Nanobody substitutions against an AlpA family phage regulatory protein

The target is an AlpA family phage regulatory protein from Maridesulfovibrio: MKGKEKELLLNPHAGFLRLKDVLKIIPVARSTWLRGVESGRYPRSIKLSERTVAWAASEIYELVKNLQTKNSYPFTKGNE

The starting nanobody, numbered sequentially along its chain: QVQLVESGGGLVQAGDSLRLSCAASGRTLGLVQMAWFRQAPGKEREFVAAIRIYVGTTYYADSVRGRFTISKDNAKNTVNLRMNSLKSEDTAIYYCAASENFRGRSEIKTSEMDYWGQGTQVTVSS

Predicted starting complex, target first:
């Protein structure tokens, strides 16, 4: 137990996610995701190298929180 | 539809501190980011500071880094700018702005903001 007390847990919102893993978290079609990135509905990618793009895990978490929050208050008929 | 109302501006002397507040009302649950911009007479509106609403990450223009602090109050749906060690070049109209899109990161552009407040004057005398 004492050895494990010094072990630091990785921040689950640190690091990068490739498109495949992003789509596991945000289950939309690939084309829907890419159009959303272009329009600003979804976070922009980060170029890790000349041939590698990814999304910051923190920004995907931000998107998840945003979607959960705004979808917790659906419209009612009185809001027409 | 989001309305932003700034408060806390005024006349202070160089070296003083001042706290600006921006209250957001309306359909605020879609907001991703809130920011402060400022505009001195004869100059373009420039970025000051921003905060990502859901994760709390903050960004600052180089000219204010270390002196200004942006923070949010979740209970009151407000964003504050504490301005320390004020200088005469900080004299400007300060605008609150907010965005529902995820495009901006650092040095946010005015074109990336969806909503703007009316502004509050900050004047720093020497």
């Amino acid at each position: 137990m004492k050895g494990k007390e010094k072990e630091l847990l990785l921040n689950p919102h640190a690091g990068f996610l490739r498109l495949k893993d992003v789509l596991k978290i945000i289950p939309v079609a690939r084309s829907t995701w890419l159009r959303g990135v272009e329009s600003g509905r979804y976070p922009r990618s980060i170029k890790l190298s000349e041939r590698t793009v990814a999304w910051a895990a923190s920004e995907i978490y931000e998107l998840v929180k945003n979607l959960q929050t705004k979808n917790s208050y659906p419209f009612t008929k009185g809001n027409e | 539809q989001v309305q932003l109302v700034e408060s806390g501006g005024g006349l202070v002397q160089a070296g003083d501190s001042l706290r600006l507040s921006c209250a957001a009302s309306g359909r605020t649950l879609g907001l991703v980011q809130m920011a402060w911009f400022r505009q001195a007479p004869g100059k373009e509106r420039e970025f000051v500071a921003a905060i990502r609403i859901y994760v709390g990450t903050t960004y600052y223009a180089d000219s204010v880094r270390g002196r200004f602090t942006i923070s949010k109050d979740n209970a009151k749906n407000t964003v504050n700018l504490r301005m320390n060690s004020l200088k005469s070049e900080d004299t400007a109209i300060y605008y609150c702005a907010a965005s529902e899109n995820f495009r901006g990161r650092s040095e946010i552009k005015t074109s990336e903001m969806d909503y703007w407040g009316q502004g509050t004057q900050v004047t720093v005398s020497s």

Every structure and every change in binding here is computed, not measured.

Here's what V55->L, N101->S and F102->S do to this binder: they lower its predicted affinity. In the starting design, V55 in CDR2 rests against the target's Y61 and E62. In CDR3, N101 touches target G40, while F102 makes a backbone hydrogen bond to G40 and nestles among target Y42, P43, E62, L63 and N66. The mutant has no reliable placement. Serine could hardly fill the ring's space, but we can't separate the three substitutions, and the start remains our working design.

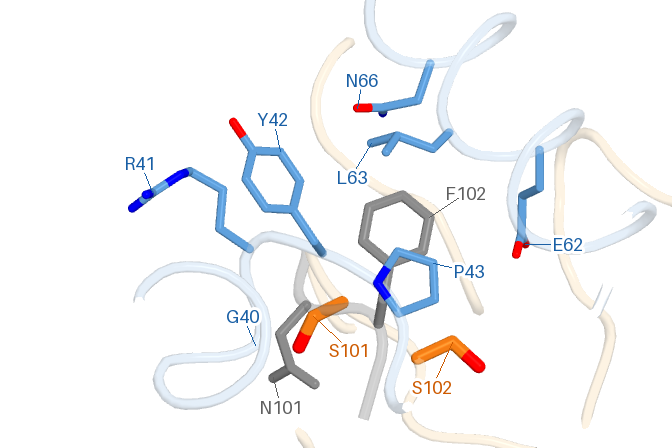
F102->S and N101->S, overlaid on the earlier pose near target G40, Y42 and L63, with old side chains gray, new ones orange and target residues blue. The close-ups each come from a single predicted structure, whose polar contacts are dashed; the text counts only contacts that most of the models share.

Next come Y54->H, N101->Y and F102->M, a combination predicted to be unfavorable. The binder's Y54, in CDR2, normally lies along K65, N66 and T69 on a target helix. Methionine keeps position 102 greasy but gives up the flat ring. With no trustworthy pose, we can't say which change matters.

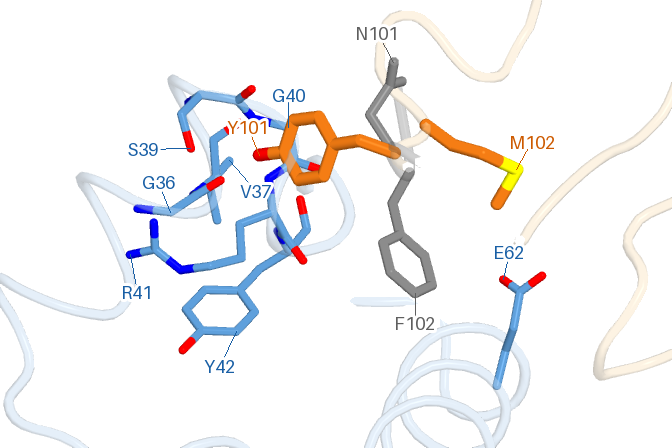
F102->M and N101->Y, overlaid on the earlier pose near target G40, R41 and Y42.

If the binder undergoes L29->P, Y54->D and G104->R, the complex is expected to form less readily. L29, in CDR1, had leaned on target T69 and Y73, and G104 in CDR3 only grazed target R44. This mutant finds no dependable pose either. Proline restricts a loop, aspartate brings negative charge near target E62, and arginine brings positive charge near R44, so any of them could be responsible.

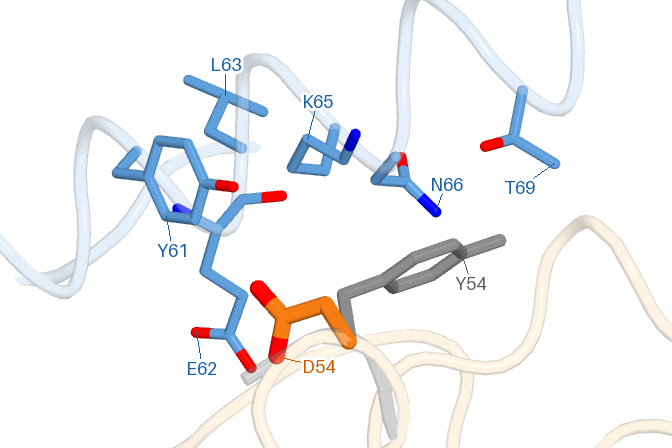
Y54->D, overlaid on the earlier pose near target E62, K65, N66 and T69.

The predicted effect of R27->I, L31->G and R52->K is that binding gets weaker. In CDR1, R27 had no lasting target contact and L31 just brushed target N66, whereas R52 in CDR2 formed a salt bridge with target E62. Lysine keeps that charge with less reach and fewer hydrogen-bond donors. That may matter, but the placement is too uncertain to tell.

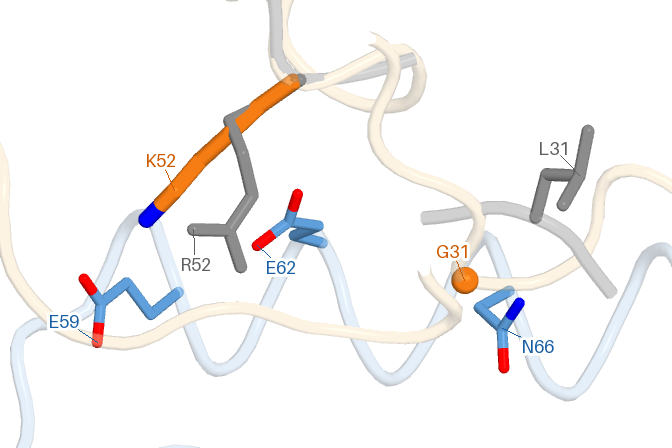
R52->K and L31->G, overlaid on the earlier pose near target E59, E62 and N66.

Within the binder, Y54->F, V55->L and N101->L together decrease predicted affinity. These substitutions remove a hydroxyl beside the target helix, enlarge the side chain against target Y61, and replace an amide beside target G40. They look mild, yet no convincing pose emerges to explain the result.

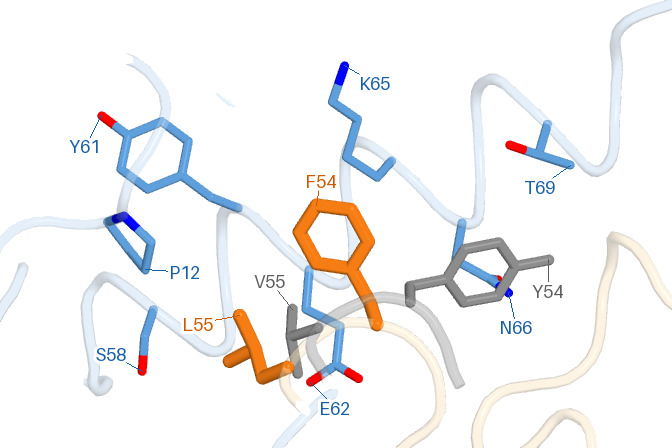
Y54->F and V55->L, with target Y61, E62, K65 and N66.

The mutant with L29->A and F102->Q comes out as affinity-lowering in the model. Alanine shortens the side chain that reached target T69 and Y73, and glutamine puts a polar group where the ring met target Y42, P43 and L63. Both plausibly cost nonpolar contact, though the new pose is unresolved. We still have the starting design.

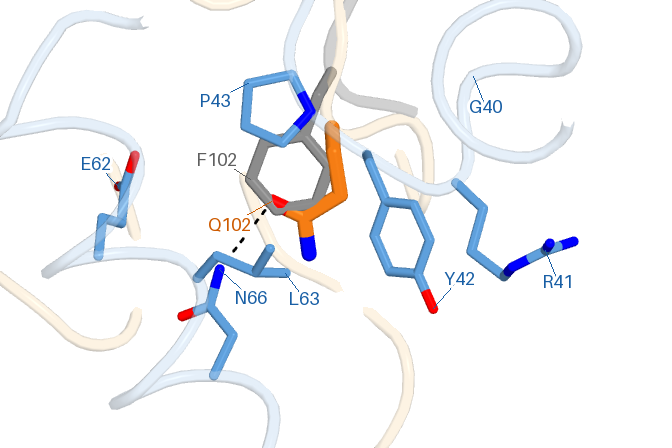
F102->Q, with target G40, Y42, P43 and L63.

Here's what L29->K and V55->F do: they raise predicted affinity. K29 keeps the contact with target T69, loses Y73, and sits near the like charge of target K77. F55 covers target Y61 and E62 as valine did, and adds a backbone hydrogen bond to E62. The binder's G30 and L31 gain backbone hydrogen bonds to target N66, and R52 switches its salt bridge from target E62 to E59. Meanwhile F102 loses target N66, and the binder's R103 loses a hydrogen bond to target R44. The gain may come from the loops settling against the helix, and we can credit only the pair. Both substitutions enter the working design.

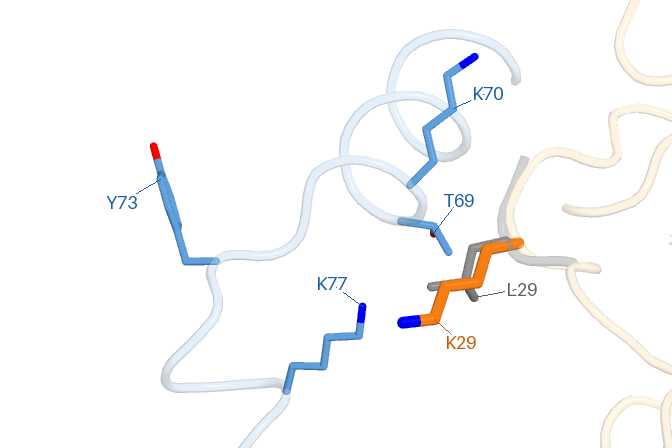
L29->K, with target T69, K70, Y73 and K77.

F102->K, on its own, is predicted to be strongly unfavorable. The ring's contacts with target Y42, P43, E62 and L63 give way to no reliable pose at all. Since this is a single substitution, we learn that the position itself matters. Presumably a flexible, charged chain is a poor replacement for a ring on this largely nonpolar patch.

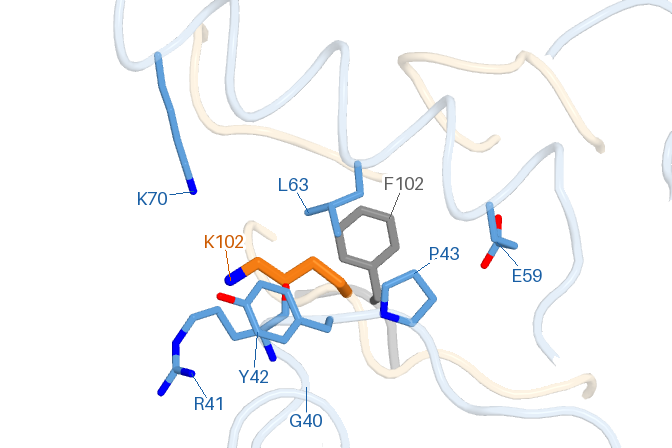
F102->K, overlaid on the earlier pose near target Y42, P43 and L63.

If the binder undergoes F102->M and G104->Q, the complex is expected to form far less readily. G104 had no consistent target contact, and the mutant can't be placed with confidence. Losing the ring is the natural suspect, although replacing glycine could also strain CDR3.

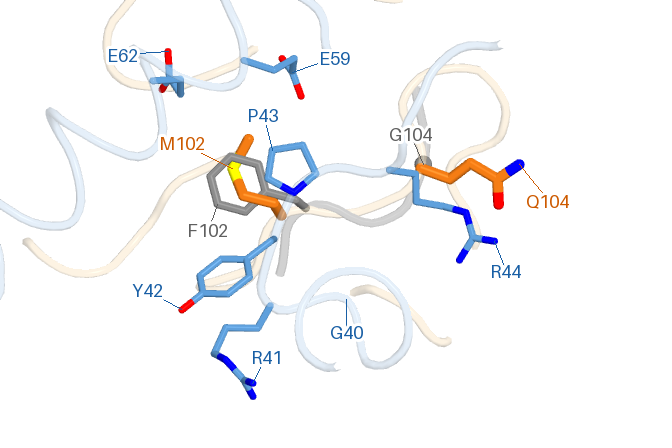
F102->M and G104->Q, with target Y42, P43, R44 and E62.

The expected effect of L31->G and R105->Q is that binding weakens. Glycine keeps the hydrogen bond that binder position 31 makes to target N66, since that comes from the backbone. R105, in CDR3, had hydrogen-bonded to the backbone of target R44 and S45, while glutamine bonds to target E59 instead. The pose shifts, and the binder's K29 leaves target T69. Arginine's reach may be worth more than the cost of sitting near R44's positive charge, but the glycine could contribute too.

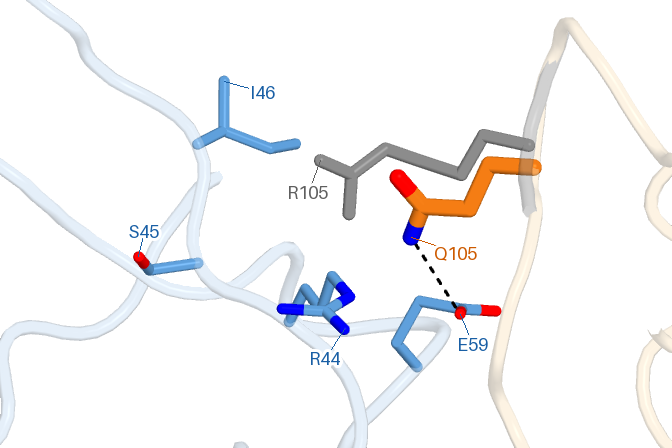
R105->Q, with target R44, S45, I46 and E59.

Within the binder, F55->T leaves predicted affinity about the same. Threonine retains the contacts with target Y61 and E62 and the backbone hydrogen bond, and it adds contact with target S58 and another hydrogen bond to E62. A small polar side chain can apparently make up for the ring here. With no clear gain, we keep F55.

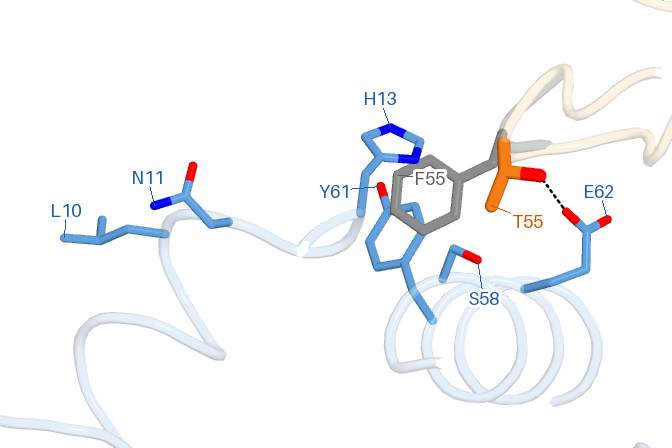
F55->T, with target S58, Y61 and E62.

The Y54->H mutant is modelled as affinity-enhancing. Histidine lies against target E62, K65, N66 and T69, just as tyrosine does in the working design, and keeps the backbone hydrogen bond to E62. It loses tyrosine's hydrogen bond to T69, while the binder's K29 gains one to target S72. Perhaps the smaller polar ring lets neighboring loops sit better, though the contacts don't settle it. We saw this substitution earlier in a losing trio, which shows how little a group tells us about one member. H54 joins the working design.

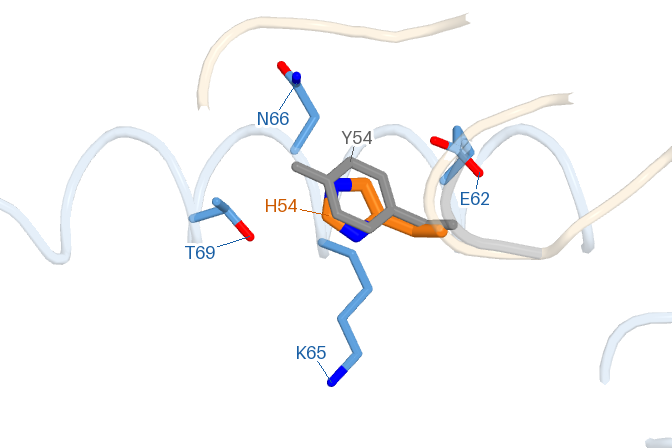
Y54->H, with target E62, K65, N66 and T69.

Here's what F102->W does: it sharply lowers predicted affinity. Tryptophan keeps the backbone hydrogen bond to target G40 and all of phenylalanine's neighbors, and even adds target R41. The binder's F55 moves off target S58 and onto E62 and K65. Those contacts don't explain so large a drop. The double ring may simply fit the site badly, so being aromatic seems not to be enough.

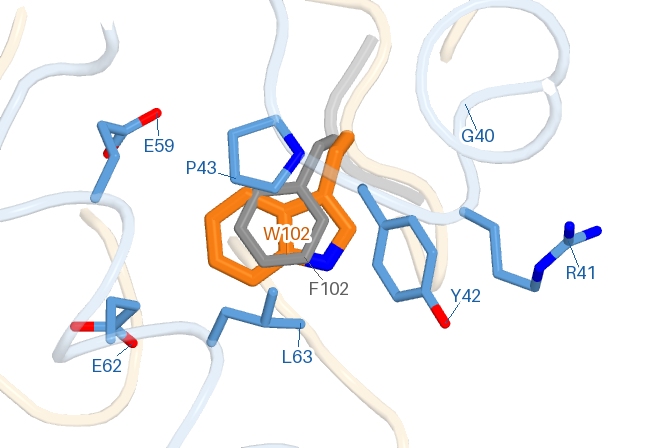
F102->W, with target R41, Y42, P43 and L63.

H54->F with F55->N is predicted to be very unfavorable. F54 still touches target E62 and K65, but loses N66, T69 and the backbone hydrogen bond to E62. F55 had rested on target H13, S58 and Y61, whereas asparagine only skims S58 and E62. The binder's L31 and I53 lose backbone hydrogen bonds too, and R52 trades target E59 for E62. Small gains around target G40 and R41 apparently can't offset this loosening along the helix.

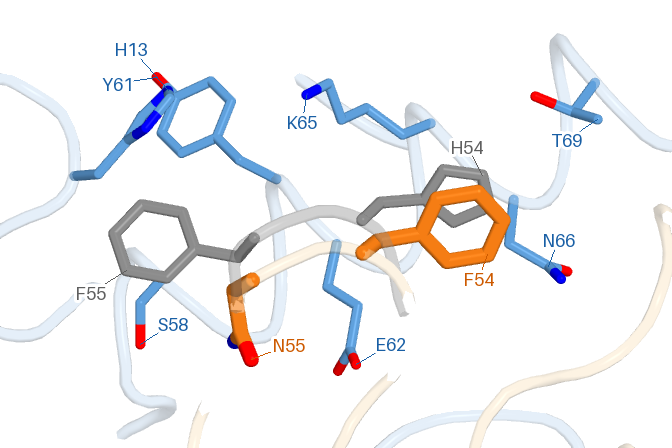
H54->F and F55->N, with target S58, Y61, E62, N66 and T69.

If the binder undergoes I53->E, the complex is expected to form less readily. I53, in CDR2, made a backbone hydrogen bond to target E62, while glutamate makes no lasting contact. The binder's H54 also loses E62, and L31 loses target N66, although R52 and F55 gain contacts with E62 and H54 gains a hydrogen bond to N66. The new negative charge may be repelled by E62, or isoleucine may be needed to support the loop.

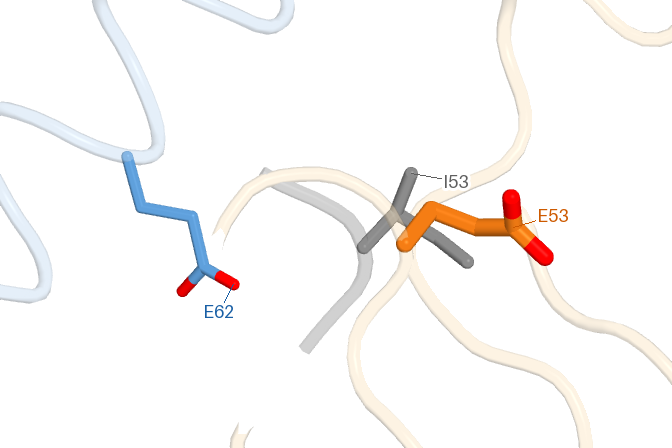
I53->E, with target E62.

The computed effect of R52->W and F55->L is that binding gets weaker. Tryptophan lies against target E59 and E62 but can't make arginine's salt bridge to E59. Leucine keeps phenylalanine's contacts and adds E62. In CDR1, V32 gains contact with target N66, but K29, G30 and L31 all lose hydrogen bonds to the target. Removing a positive charge beside two glutamates seems the likelier cause, though neither substitution is tested alone.

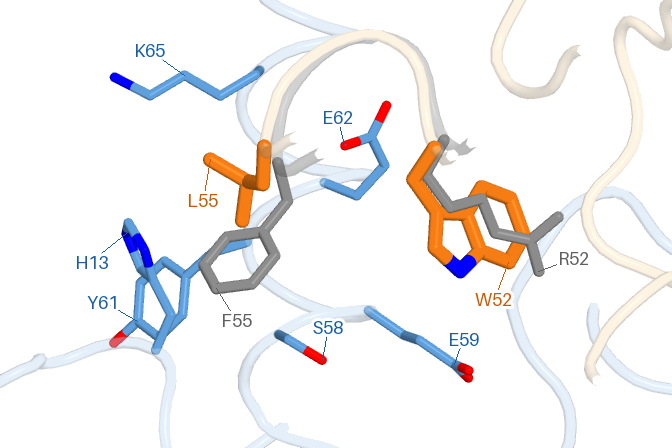
F55->L and R52->W, with target S58, E59, Y61 and E62.

Within the binder, T57->K, N101->L and D114->Q increase predicted affinity. Leucine sits against target G40, which asparagine had by now only grazed. Position 57 loses its faint contact with target S58, and position 114 has no stable contact before or after. The binder's R52 returns from target E59 to E62, H54 gains a hydrogen bond to target N66, and F55 gains contact with E62, while I53 and H54 lose their backbone bonds to it. Better packing at G40 may help, as may a more positive binder facing those glutamates, but the credit stays with the group. We keep all three.

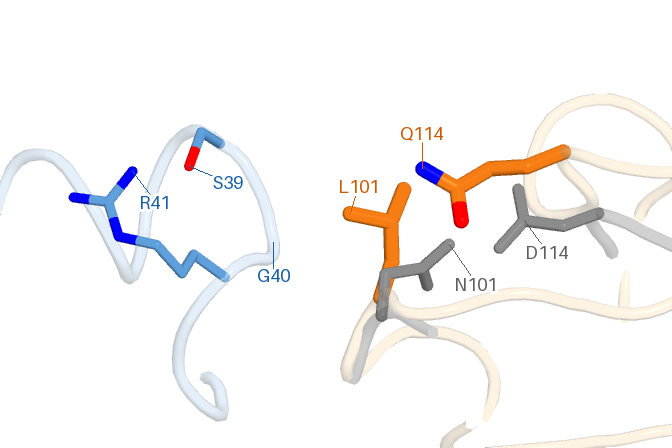
N101->L and D114->Q, with target S39, G40 and R41.

That gives us the best design overall, carrying L29->K, Y54->H, V55->F, T57->K, N101->L and D114->Q. It is predicted to bind far better than the start, with moderate confidence in the modelled interface.

Its sequence is: QVQLVESGGGLVQAGDSLRLSCAASGRTKGLVQMAWFRQAPGKEREFVAAIRIHFGKTYYADSVRGRFTISKDNAKNTVNLRMNSLKSEDTAIYYCAASELFRGRSEIKTSEMQYWGQGTQVTVSS

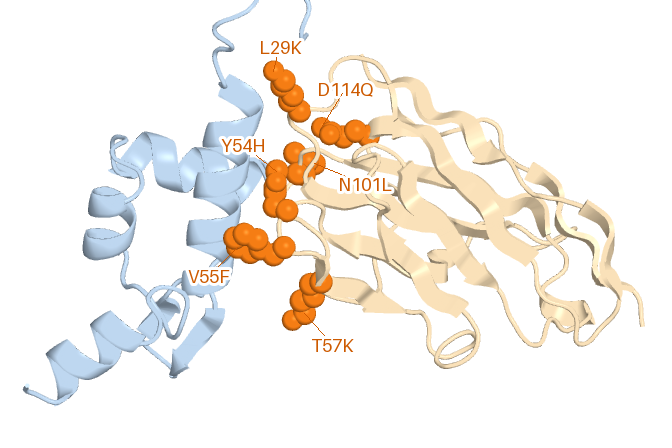
The whole final complex, with the target pale blue, the binder pale orange and side chains that differ from the start as orange spheres.

So what does this target want? Above all, the predictions favor phenylalanine at binder position 102, set among target Y42, P43 and L63, with its backbone bonded to G40. Leucine suits position 101 beside it, at least in combination. Along the target helix from Y61 to T69, they favor histidine's small polar ring at binder position 54, while 55 accepts phenylalanine or threonine.

Around that core, the favored design keeps arginines at binder positions 52 and 105 for target E62 and E59, and R103 for the backbone of target V37 and E38. Its K29 reaches target S72 and E80, and the backbone of G30 holds target N66. The predictions argue most clearly against lysine or tryptophan at 102 and glutamate at 53, and, on weaker evidence from combined substitutions, against replacing R52 or R105.